How does a small protein hold on to a surface that is greasy in the middle and charged around the rim? That is the problem posed by this site on the target, the nicotinamide-nucleotide amidohydrolase PncC from Gammaproteobacteria. An exposed strand runs from F134 to L139, with its backbone open to pairing and F134, F138 and L139 offering hydrophobic side chains. Around it lie positive charges at R141, K161 and K162, and a negative one at E83. A binder has to satisfy both kinds of chemistry at once.

Everything here about structure and binding is the output of computer prediction; none of it has been measured.

The target's sequence: MQDYSDATLYQLTLQLAQALQSKGLRLVTAESCTGGWLAKCCTDLPGSSTWFEGGIVSYSNQIKQQHLDVKLSTLEQFGAVSEQTVIEMATGAVNNFDADIAVAISGIAGPDGGSAEKPVGTVCFAWADKQSAFCNTFLLRGNREFIRRQAVFIALDGLVKKLASTEYYA

The starting binder, 63 residues long: MDPERYILLGDDGEIVYESDDDEDIFDASFAYAMKNGSAKVVSIPADDEDAKAKAIAQFKRLA

Modelled complex:
């Protein structure tokens, strides 16, 4: 069973860094509800400038549109917390930052902001590279801090798994 | 926090996999999402069939 401690996040980020460095790949992050926590995990590691290109905290719909090329129609039809929106966030991050790989997070950390269709704890993720993108939606439990912490873990874990399972130019 | 159960839902909202182990569900959901484009995971209190039914119904309505 996973713990979500800071030590665990640090170790998972070390695994990510090693995978990116060994393949010569650069990462961009696109965060909403996690507020920059994922990017902080990356920059906590000395030497992160060799694999971490940068990150954006696209907290408002305007920033998602302007800097990640998220379509207004996507936001109007599906909302900011949707698989469609995070796919566009991750793809936009790859394209606009000229990165090799990106991860996007958008969700409802609470305690307010949920609805019957998207309750508090709904968090959408997308992982993208220049060839493909896929997404995952979780309904997470916990308070605001623990929902955000789990989201950071899932984003990092997904990157590690993507790099382990994908043969770049192989 | 109460013991948790994790449910992986497919595109039609059908249960694909269940586990009490979050590492196990993360592996399964990632593999499913990579193959199918998307996956949905619900965490609920263990042994709470009402929460399970509600969560499944909610995620069946997500497009």
């Amino acid at each position: 069973m996973q713990d979500y401690s800071d030590a665990t996040l640090y170790q998972l980020t070390l695994q990510l860094a090693q995978a990116l460095q060994s393949k010569g790949l650069r990462l961009v992050t696109a965060e909403s509800c996690t507020g920059g926590w994922l990017a902080k995990c990356c920059t906590d590691l000395p030497g992160s400038s060799t694999w971490f290109e940068g990150g954006i905290v696209s907290y408002s719909n305007q920033i998602k549109q302007q800097h990640l090329d998220v379509k207004l129609s996507t936001l109007e039809q599906f909302g900011a917390v949707s698989e469609q929106t995070v796919i566009e966030m991750a793809t936009g991050a790859v394209n606009n930052f000229d990165a090799d790989i990106a991860v996007a997070i958008s969700g409802i950390a609470g305690p307010d902001g949920g609805s019957a269709e998207k309750p508090v704890g709904t968090v959408c993720f997308a992982w993208a590279d220049k060839q493909s993108a896929f997404c995952n939606t979780f309904l997470l439990r916990g308070n605001r801090e623990f929902i955000r912490r789990q989201a950071v873990f899932i984003a990092l874990d997904g990157l590690v798994k993507k790099l382990a399972s994908t043969e770049y130019y192989a | 926090m109460d013991p948790e159960r994790y449910i992986l839902l497919g595109d039609d909202g059908e249960i694909v996999y269940e586990s009490d182990d979050d590492e196990d569900i993360f592996d399964a959901s990632f593999a499913y999402a990579m193959k199918n484009g998307s996956a949905k995971v619900v965490s609920i209190p263990a042994d709470d069939e009402d929460a399970k039914a509600k969560a499944i119904a909610q995620f069946k309505r997500l497009a």

In the starting model, the binder's strand 3 (S38 to P45) pairs with the target's strand through backbone hydrogen bonds at A39, V41 and S43. Helix 1 sets F26 and F30 against the target's greasy residues, while helix 2 adds F59. Salt bridges join the binder's E4 to the target's R141, D27 to K161, and K40 to E83.

Would you kindly say whether the mutant with M to F at position 34 and A to P at position 63 is a gain or a loss for binding?

Seemingly a gain, by prediction, and a plain one; both mutations are carried forward. Position 34, on helix 1, already meets the target's F134, and the phenylalanine touches S165 as well. At the binder's tail, A63 has no steady contact, whereas P63 packs against F78 and its backbone hydrogen-bonds to Q84. The added contact probably helps, but the pair doesn't show which mutation matters more.

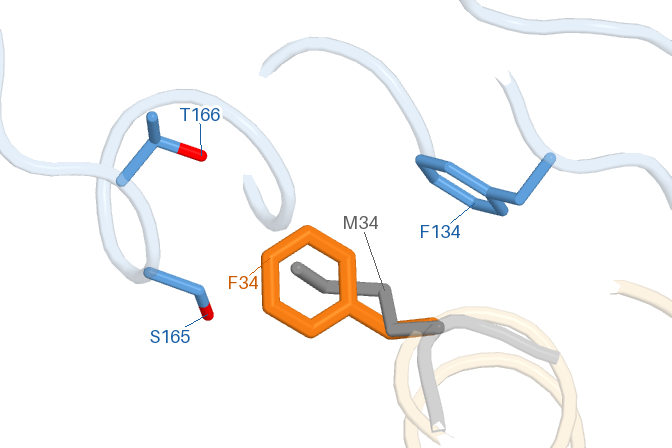
M to F at position 34, with the old side chain in gray, the new one in orange and the target's F134, S165 and T166 in blue. Here and below, any dashes link polar atoms that lie close in one sampled model; the description keeps to bonds found in a majority of the models.

Summarise the binding consequence of changing I to L at position 44 and L to I at position 62.

Reduced binding, the model predicts, so the best design so far stands. Position 44, in strand 3, brushes the target's R141 with either residue. L62, in the tail, packs on the target's K118, while I62 only grazes E117. The binder's M1 also loses R141 and F146. Weaker contact at the tail may contribute, though the two mutations aren't separated.

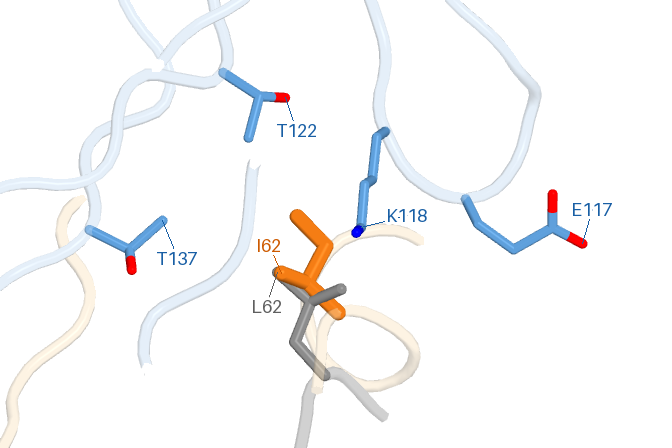
L to I at position 62, with the target's E117, K118, T122 and T137.

Can you tell whether A to E at position 51 together with Q to I at position 58 improves or worsens binding to the target?

It improves it, according to the prediction, and plainly; both mutations join the best design so far. Both positions are on helix 2. Residue 51 has no steady contact before or after. Q58's side chain hydrogen-bonds to the backbone of the target's A116; I58 gives that up and packs on E117 instead. The contacts don't really explain the gain, and the pair leaves the credit unassigned.

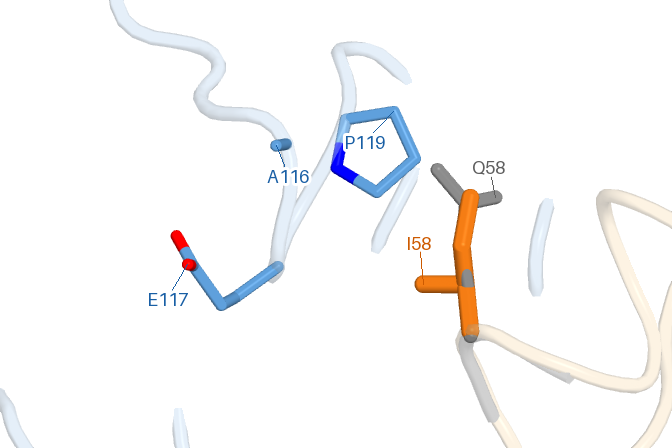
Q to I at position 58, with the target's A116, E117 and P119.

Does putting E for A at position 39 and V for K at position 40 reduce the binder's affinity for the target?

Yes, predicted affinity seems to decrease, and by a large margin; neither mutation is kept. In the best design so far, A39's backbone bonds with the target's C135 and T137, and K40 forms a salt bridge with E83. The mutant's placement is too uncertain for its new contacts to be read. Valine has no charge to offer E83, which is one likely cost, but the share due to E39 is unknown.

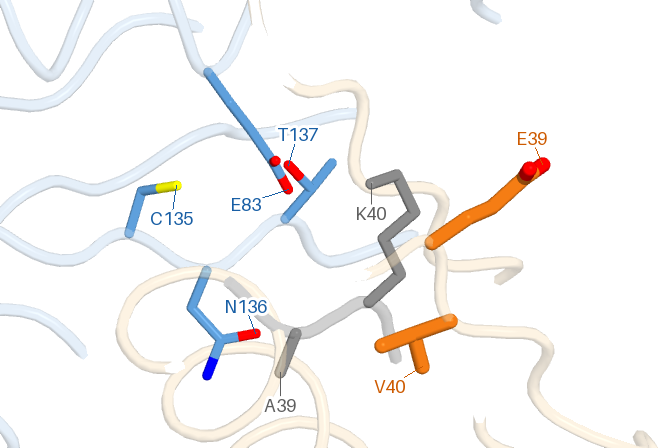
A to E at position 39 and K to V at position 40, laid onto the earlier design's pose, with the target's E83, C135, N136 and T137.

Had the design carried L at position 38 in place of S, and L at position 39 in place of A, would it have held the target more firmly?

No, much less firmly, in the model's estimate, and the best design so far is unchanged. S38 hydrogen-bonds to the target's E83, and A39 pairs backbone to backbone with C135 and T137. Again the mutant has no trustworthy placement. Leucine can't replace serine's side-chain hydrogen bond, and it is much bulkier than alanine; either could hurt.

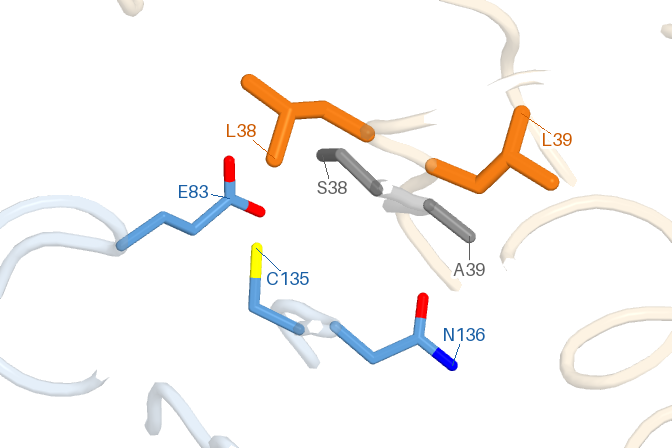
A to L at position 39 and S to L at position 38, with the target's E83, C135 and N136.

Would you say that the mutant with I to L at position 58 and L to K at position 62 is a gain or a loss?

Seemingly a loss, on the computed ranking, so I58 and L62 stay. On helix 2, L58 keeps the target's E117 and adds P119. In the tail, K62 loses L62's packing on K118 and finds nothing steady in its place. A lysine facing a lysine is an unfavorable match of charges, a plausible reason. Elsewhere, S38 loses E83, and F59 loses T122 and F138.

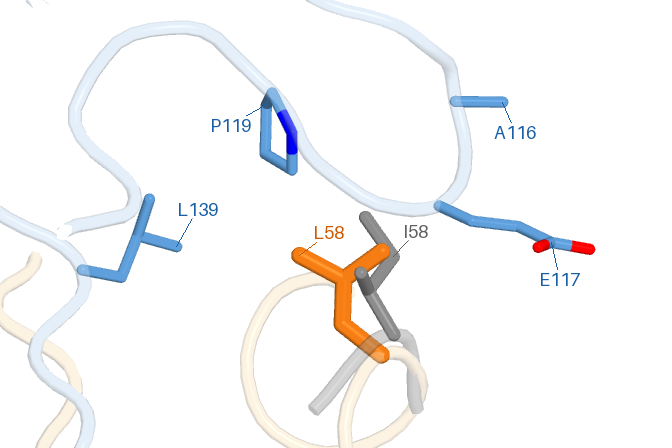
I to L at position 58, with the target's A116, E117, P119 and L139.

Summarise what happens to binding when D becomes V at position 22 and A becomes P at position 39.

Strongly reduced binding is predicted, and neither mutation is adopted. D22, on helix 1, hydrogen-bonds to the target's Y4 and to the backbone of Q2; V22 only packs on Q2. In strand 3, P39 keeps its backbone bond with T137 but loses the one with C135, and the binder's G37 loses C135 too. A new salt bridge from the binder's E23 to K161 doesn't compensate. Valine's lack of polar groups and proline's poor fit to strand pairing are both likely causes.

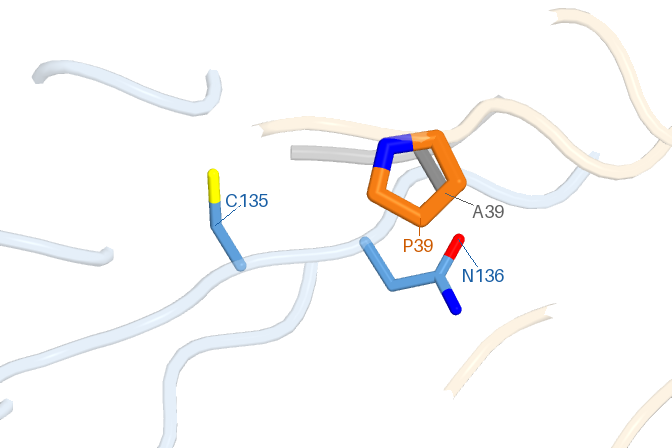
A to P at position 39, with the target's C135 and N136.

Can you tell whether K to L at position 40 with V to F at position 41 improves or worsens binding?

It worsens it, and by a lot, on the model's reckoning; the best design so far keeps K40 and V41. These strand 3 neighbors do different jobs: K40 makes a salt bridge with the target's E83, while V41 packs on F138 and pairs by backbone with T137 and L139. The mutant isn't placed with confidence. Loss of lysine's charge may well matter, as may phenylalanine's extra bulk.

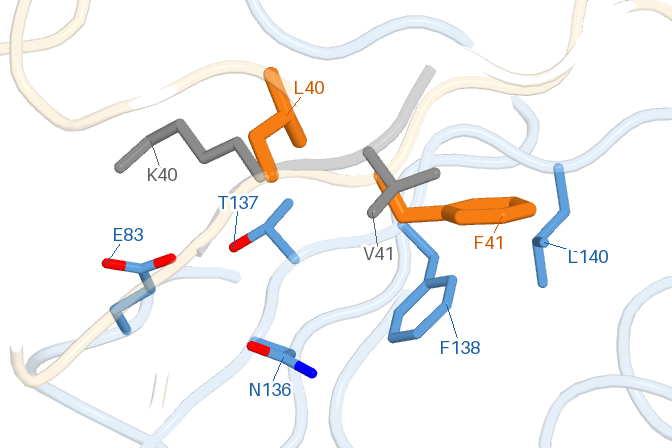
V to F at position 41 and K to L at position 40, with the target's E83, N136, T137, F138 and L140.

Does changing I to V at position 25 and F to M at position 34 reduce the affinity for the target?

No, predicted affinity seems steady, and the best design so far is retained. Position 25, on helix 1, makes no steady contact either way. M34 still packs on the target's F134, trading S165 for K161. Nearby, F30 loses F134 and K162 but gains W127 and I154. Methionine and phenylalanine are both large and hydrophobic, which may be why the swap costs so little.

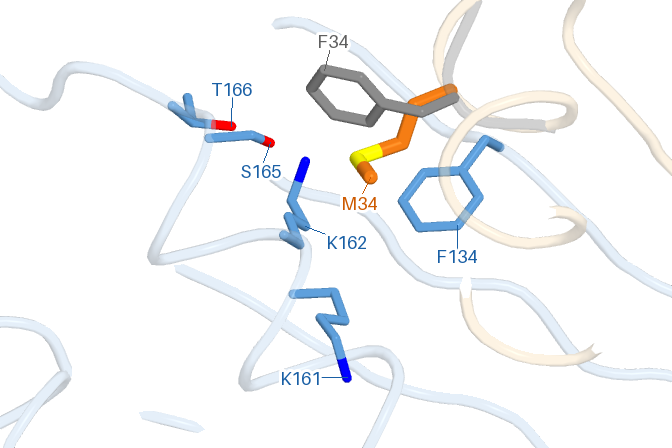
F to M at position 34, with the target's F134, K161, K162, S165 and T166.

Had position 22 been L rather than D, and position 27 E rather than D, would the binder have held on more firmly?

No, less firmly, as far as the prediction goes, and neither mutation is kept. Both sit on helix 1. L22 packs on the target's Q2 and Y4 but forms none of D22's hydrogen bonds. E27 has the same charge as D27, yet it scarcely reaches K161 and the salt bridge disappears. Lost polar and charged contacts are the likely reason, in unknown proportion.

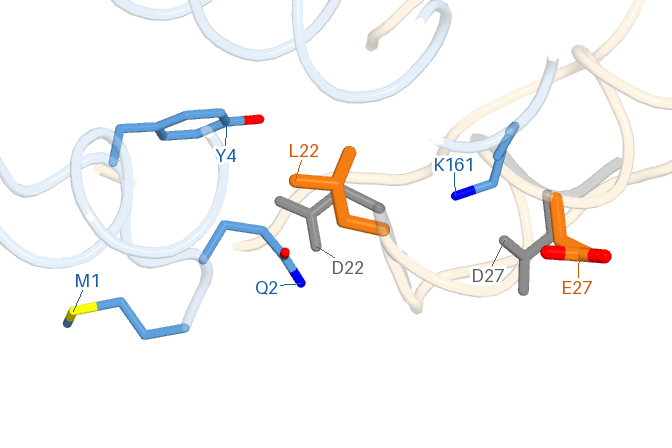
D to L at position 22 and D to E at position 27, with the target's M1, Q2, Y4 and K161.

Is the mutant with V to I at position 41 and L to M at position 62 a gain or a loss for binding?

Seemingly a loss, the computation suggests, so V41 and L62 remain. I41 keeps its backbone bonds with the target's T137 and L139, still packs on F138 and adds N136. M62 still packs on K118. The losses lie elsewhere: S29's hydrogen bond to N136 and F59's contact with T122. Nothing at the mutated positions accounts for the result.

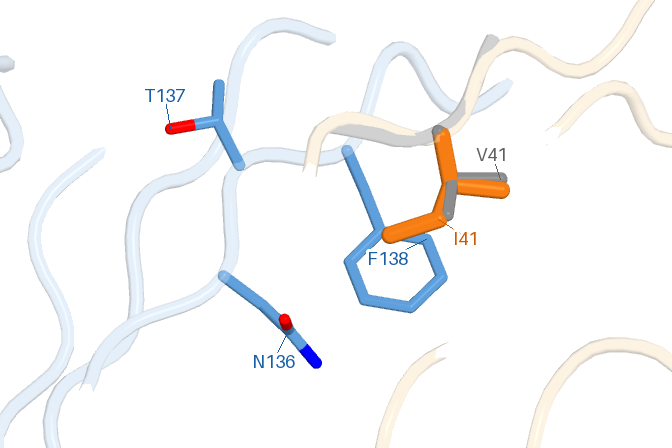
V to I at position 41, with the target's N136, T137 and F138.

Summarise the effect on binding of Q for E at position 4 and Q for F at position 59.

Reduced binding, by prediction; both original residues stay. E4, in strand 1, makes a salt bridge with the target's R141, and uncharged Q4 can't. On helix 2, F59 packs on T122, T137, F138 and L139, while Q59 touches the last three only lightly. E51 gains a salt bridge with R141, without rescuing the mutant. Lost charge and lost greasy surface are both reasonable suspects.

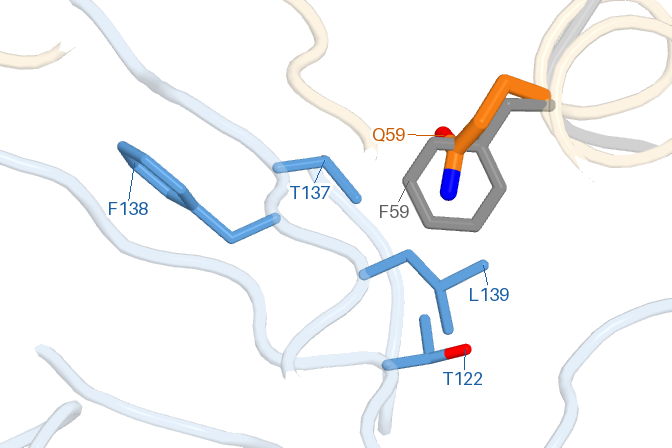
F to Q at position 59, with the target's T122, T137, F138 and L139.

Can you tell whether Q at position 33 in place of A, with D at position 34 in place of F, improves or worsens binding?

It worsens it, with a large predicted drop, and the best design so far is untouched. On helix 1, Q33 actually gains contacts, packing on the target's W127, F134 and N136 and hydrogen-bonding to N136. D34, however, barely meets F134 and S165, where F34 packs well. A charged residue facing an aromatic one is a likely problem, though Q33 isn't cleared of blame.

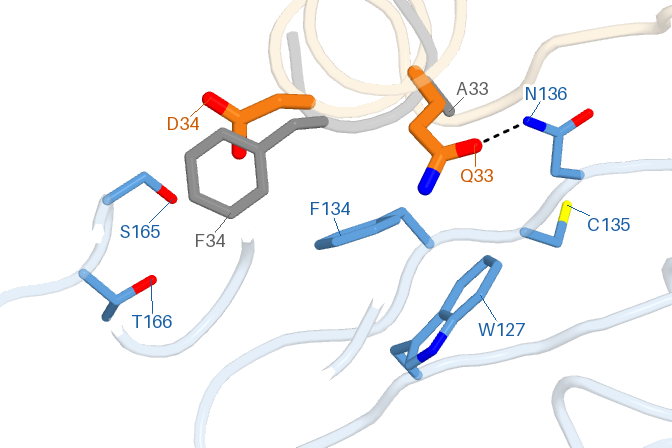
A to Q at position 33 and F to D at position 34, with the target's W127, F134, C135, N136, S165 and T166.

Does replacing F with I at position 26 and A with G at position 39 reduce the affinity?

Yes, predicted affinity seems to decrease, so neither mutation goes forward. F26, on helix 1, packs on the target's Y4, F138, F153 and I154; the smaller I26 keeps only F153. In strand 3, G39 retains both backbone partners, C135 and T137. The shrunken contact at 26 is the more visible loss, but glycine's flexibility could also contribute.

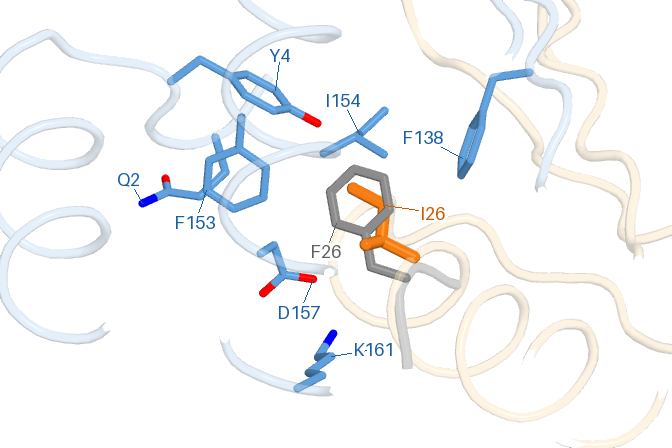
F to I at position 26, with the target's Q2, Y4, F138, F153, I154, D157 and K161.

Had the binder carried Q for A at position 33 and I for G at position 37, would its grip be firmer?

No, far less firm, on the predicted ranking, and A33 and G37 stay. G37, in the loop before strand 3, pairs by backbone with the target's C135; I37 has no steady contact. Q33's side chain hydrogen-bonds to the backbone of C135, but F30 and F34 both lose F134. Isoleucine's bulk, where glycine has no side chain, may be what disturbs this corner.

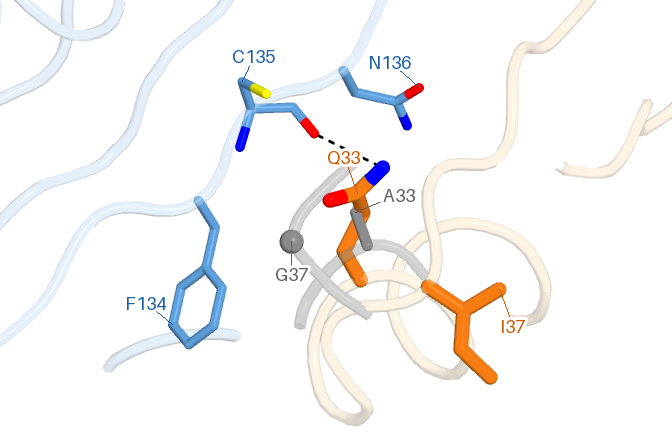
A to Q at position 33 and G to I at position 37, with the target's F134, C135 and N136.

Is V to L at position 42 with I to V at position 44 a gain or a loss, would you say?

Seemingly neither; the prediction calls it a wash, and the best design so far is kept. Both positions are in strand 3. L42 touches the target's L139 more lightly than V42 does, and residue 44 only brushes R141 either way. F59 exchanges F138 for P119. Swapping one hydrophobic residue for another changes little chemistry here, which fits the result.

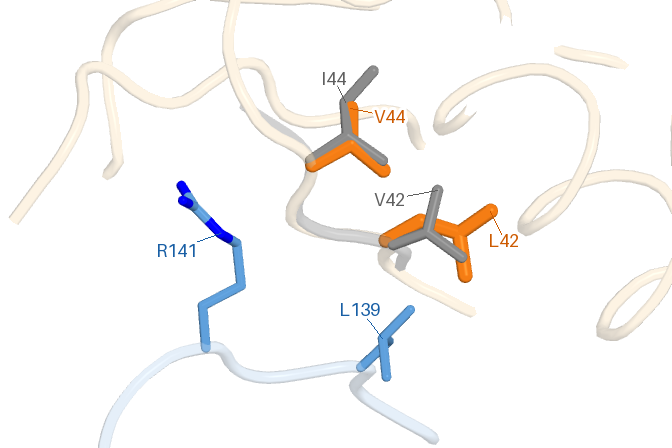
V to L at position 42 and I to V at position 44, with the target's L139 and R141.

Summarise the consequence of W for F at position 30 and F for P at position 63.

Reduced binding, the model expects, so F30 and P63 are retained. On helix 1, W30 touches more of the target than F30 does, adding G158 and Y168 and a side-chain hydrogen bond to the backbone of G158, though it loses S165. In the tail, F63 loses P63's packing on F78. S38 also loses E83, and V42 loses L139. Those losses may outweigh the tryptophan's gains, but the pair can't show which mutation is at fault.

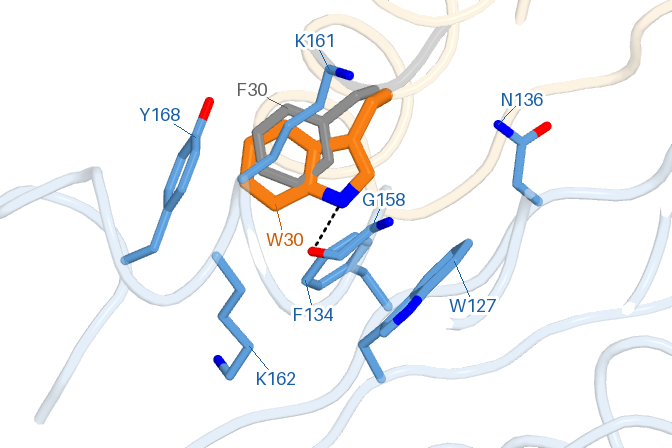
F to W at position 30, with the target's W127, F134, N136, G158, K161, K162 and Y168.

Can you tell whether V to T at position 41 and F to Y at position 59 improves or worsens binding?

It worsens it, according to the prediction, and neither mutation is kept. T41 holds the same backbone partners, T137 and L139, and still packs on the target's F138. Y59, on helix 2, gains P119 and a hydrogen bond to T122 but loses F138. S38 loses its hydrogen bond to E83. Both mutations add a polar group to a hydrophobic residue, a possible reason that the contacts alone don't prove.

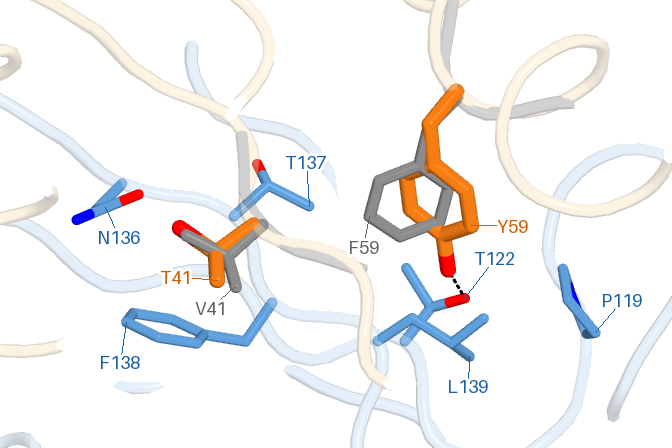
F to Y at position 59 and V to T at position 41, with the target's P119, T122, N136, T137, F138 and L139.

So which design comes out on top? It is the one carrying F34, E51, I58 and P63, predicted to be far better than the start.

The final binder: MDPERYILLGDDGEIVYESDDDEDIFDASFAYAFKNGSAKVVSIPADDEDEKAKAIAIFKRLP

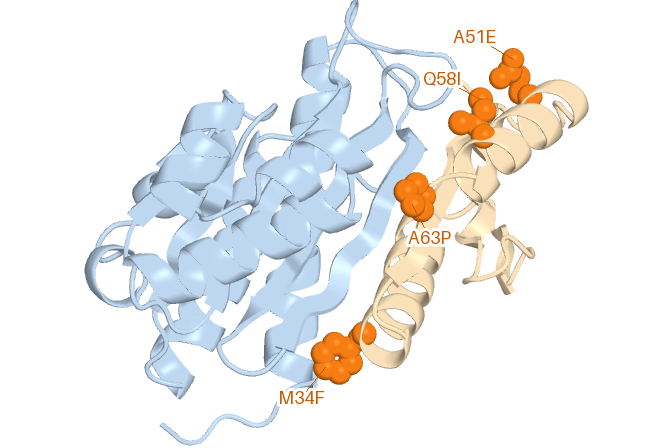
The whole final complex, with the target in pale blue, the binder in pale orange, and the side chains that differ from the start as orange spheres.

What, then, does this target want from a binder? The predictions favor a strand that pairs cleanly with C135, T137 and L139. Within it, small A39 is the safest choice: E, L, P and G all appear in weaker mutants, though always beside a second mutation. G37 is best left alone, and V41 is preferred to F, I or T, with the same caution.

Around that strand, the predictions favor large hydrophobic side chains on the helices. F26 and F59 look worth keeping, and position 34 seems to accept F or M but not D. F30 is a sound choice, since W brings more contacts without a better result in its one paired test. I58 and P63 belong to the best design, but their separate contributions are unknown. L62 does better than I, K or M, again only in paired tests.

At the rim, charges should be matched: E4 to R141, D27 to K161, K40 to E83. D22 and S38 supply hydrogen bonds that hydrophobic replacements can't. What to avoid is greasy residues in place of these polar ones, charge facing the aromatic F134, and bulk or proline in the pairing strand. And a mutant that gains contacts in one place can still lose overall, so the whole interface has to be weighed.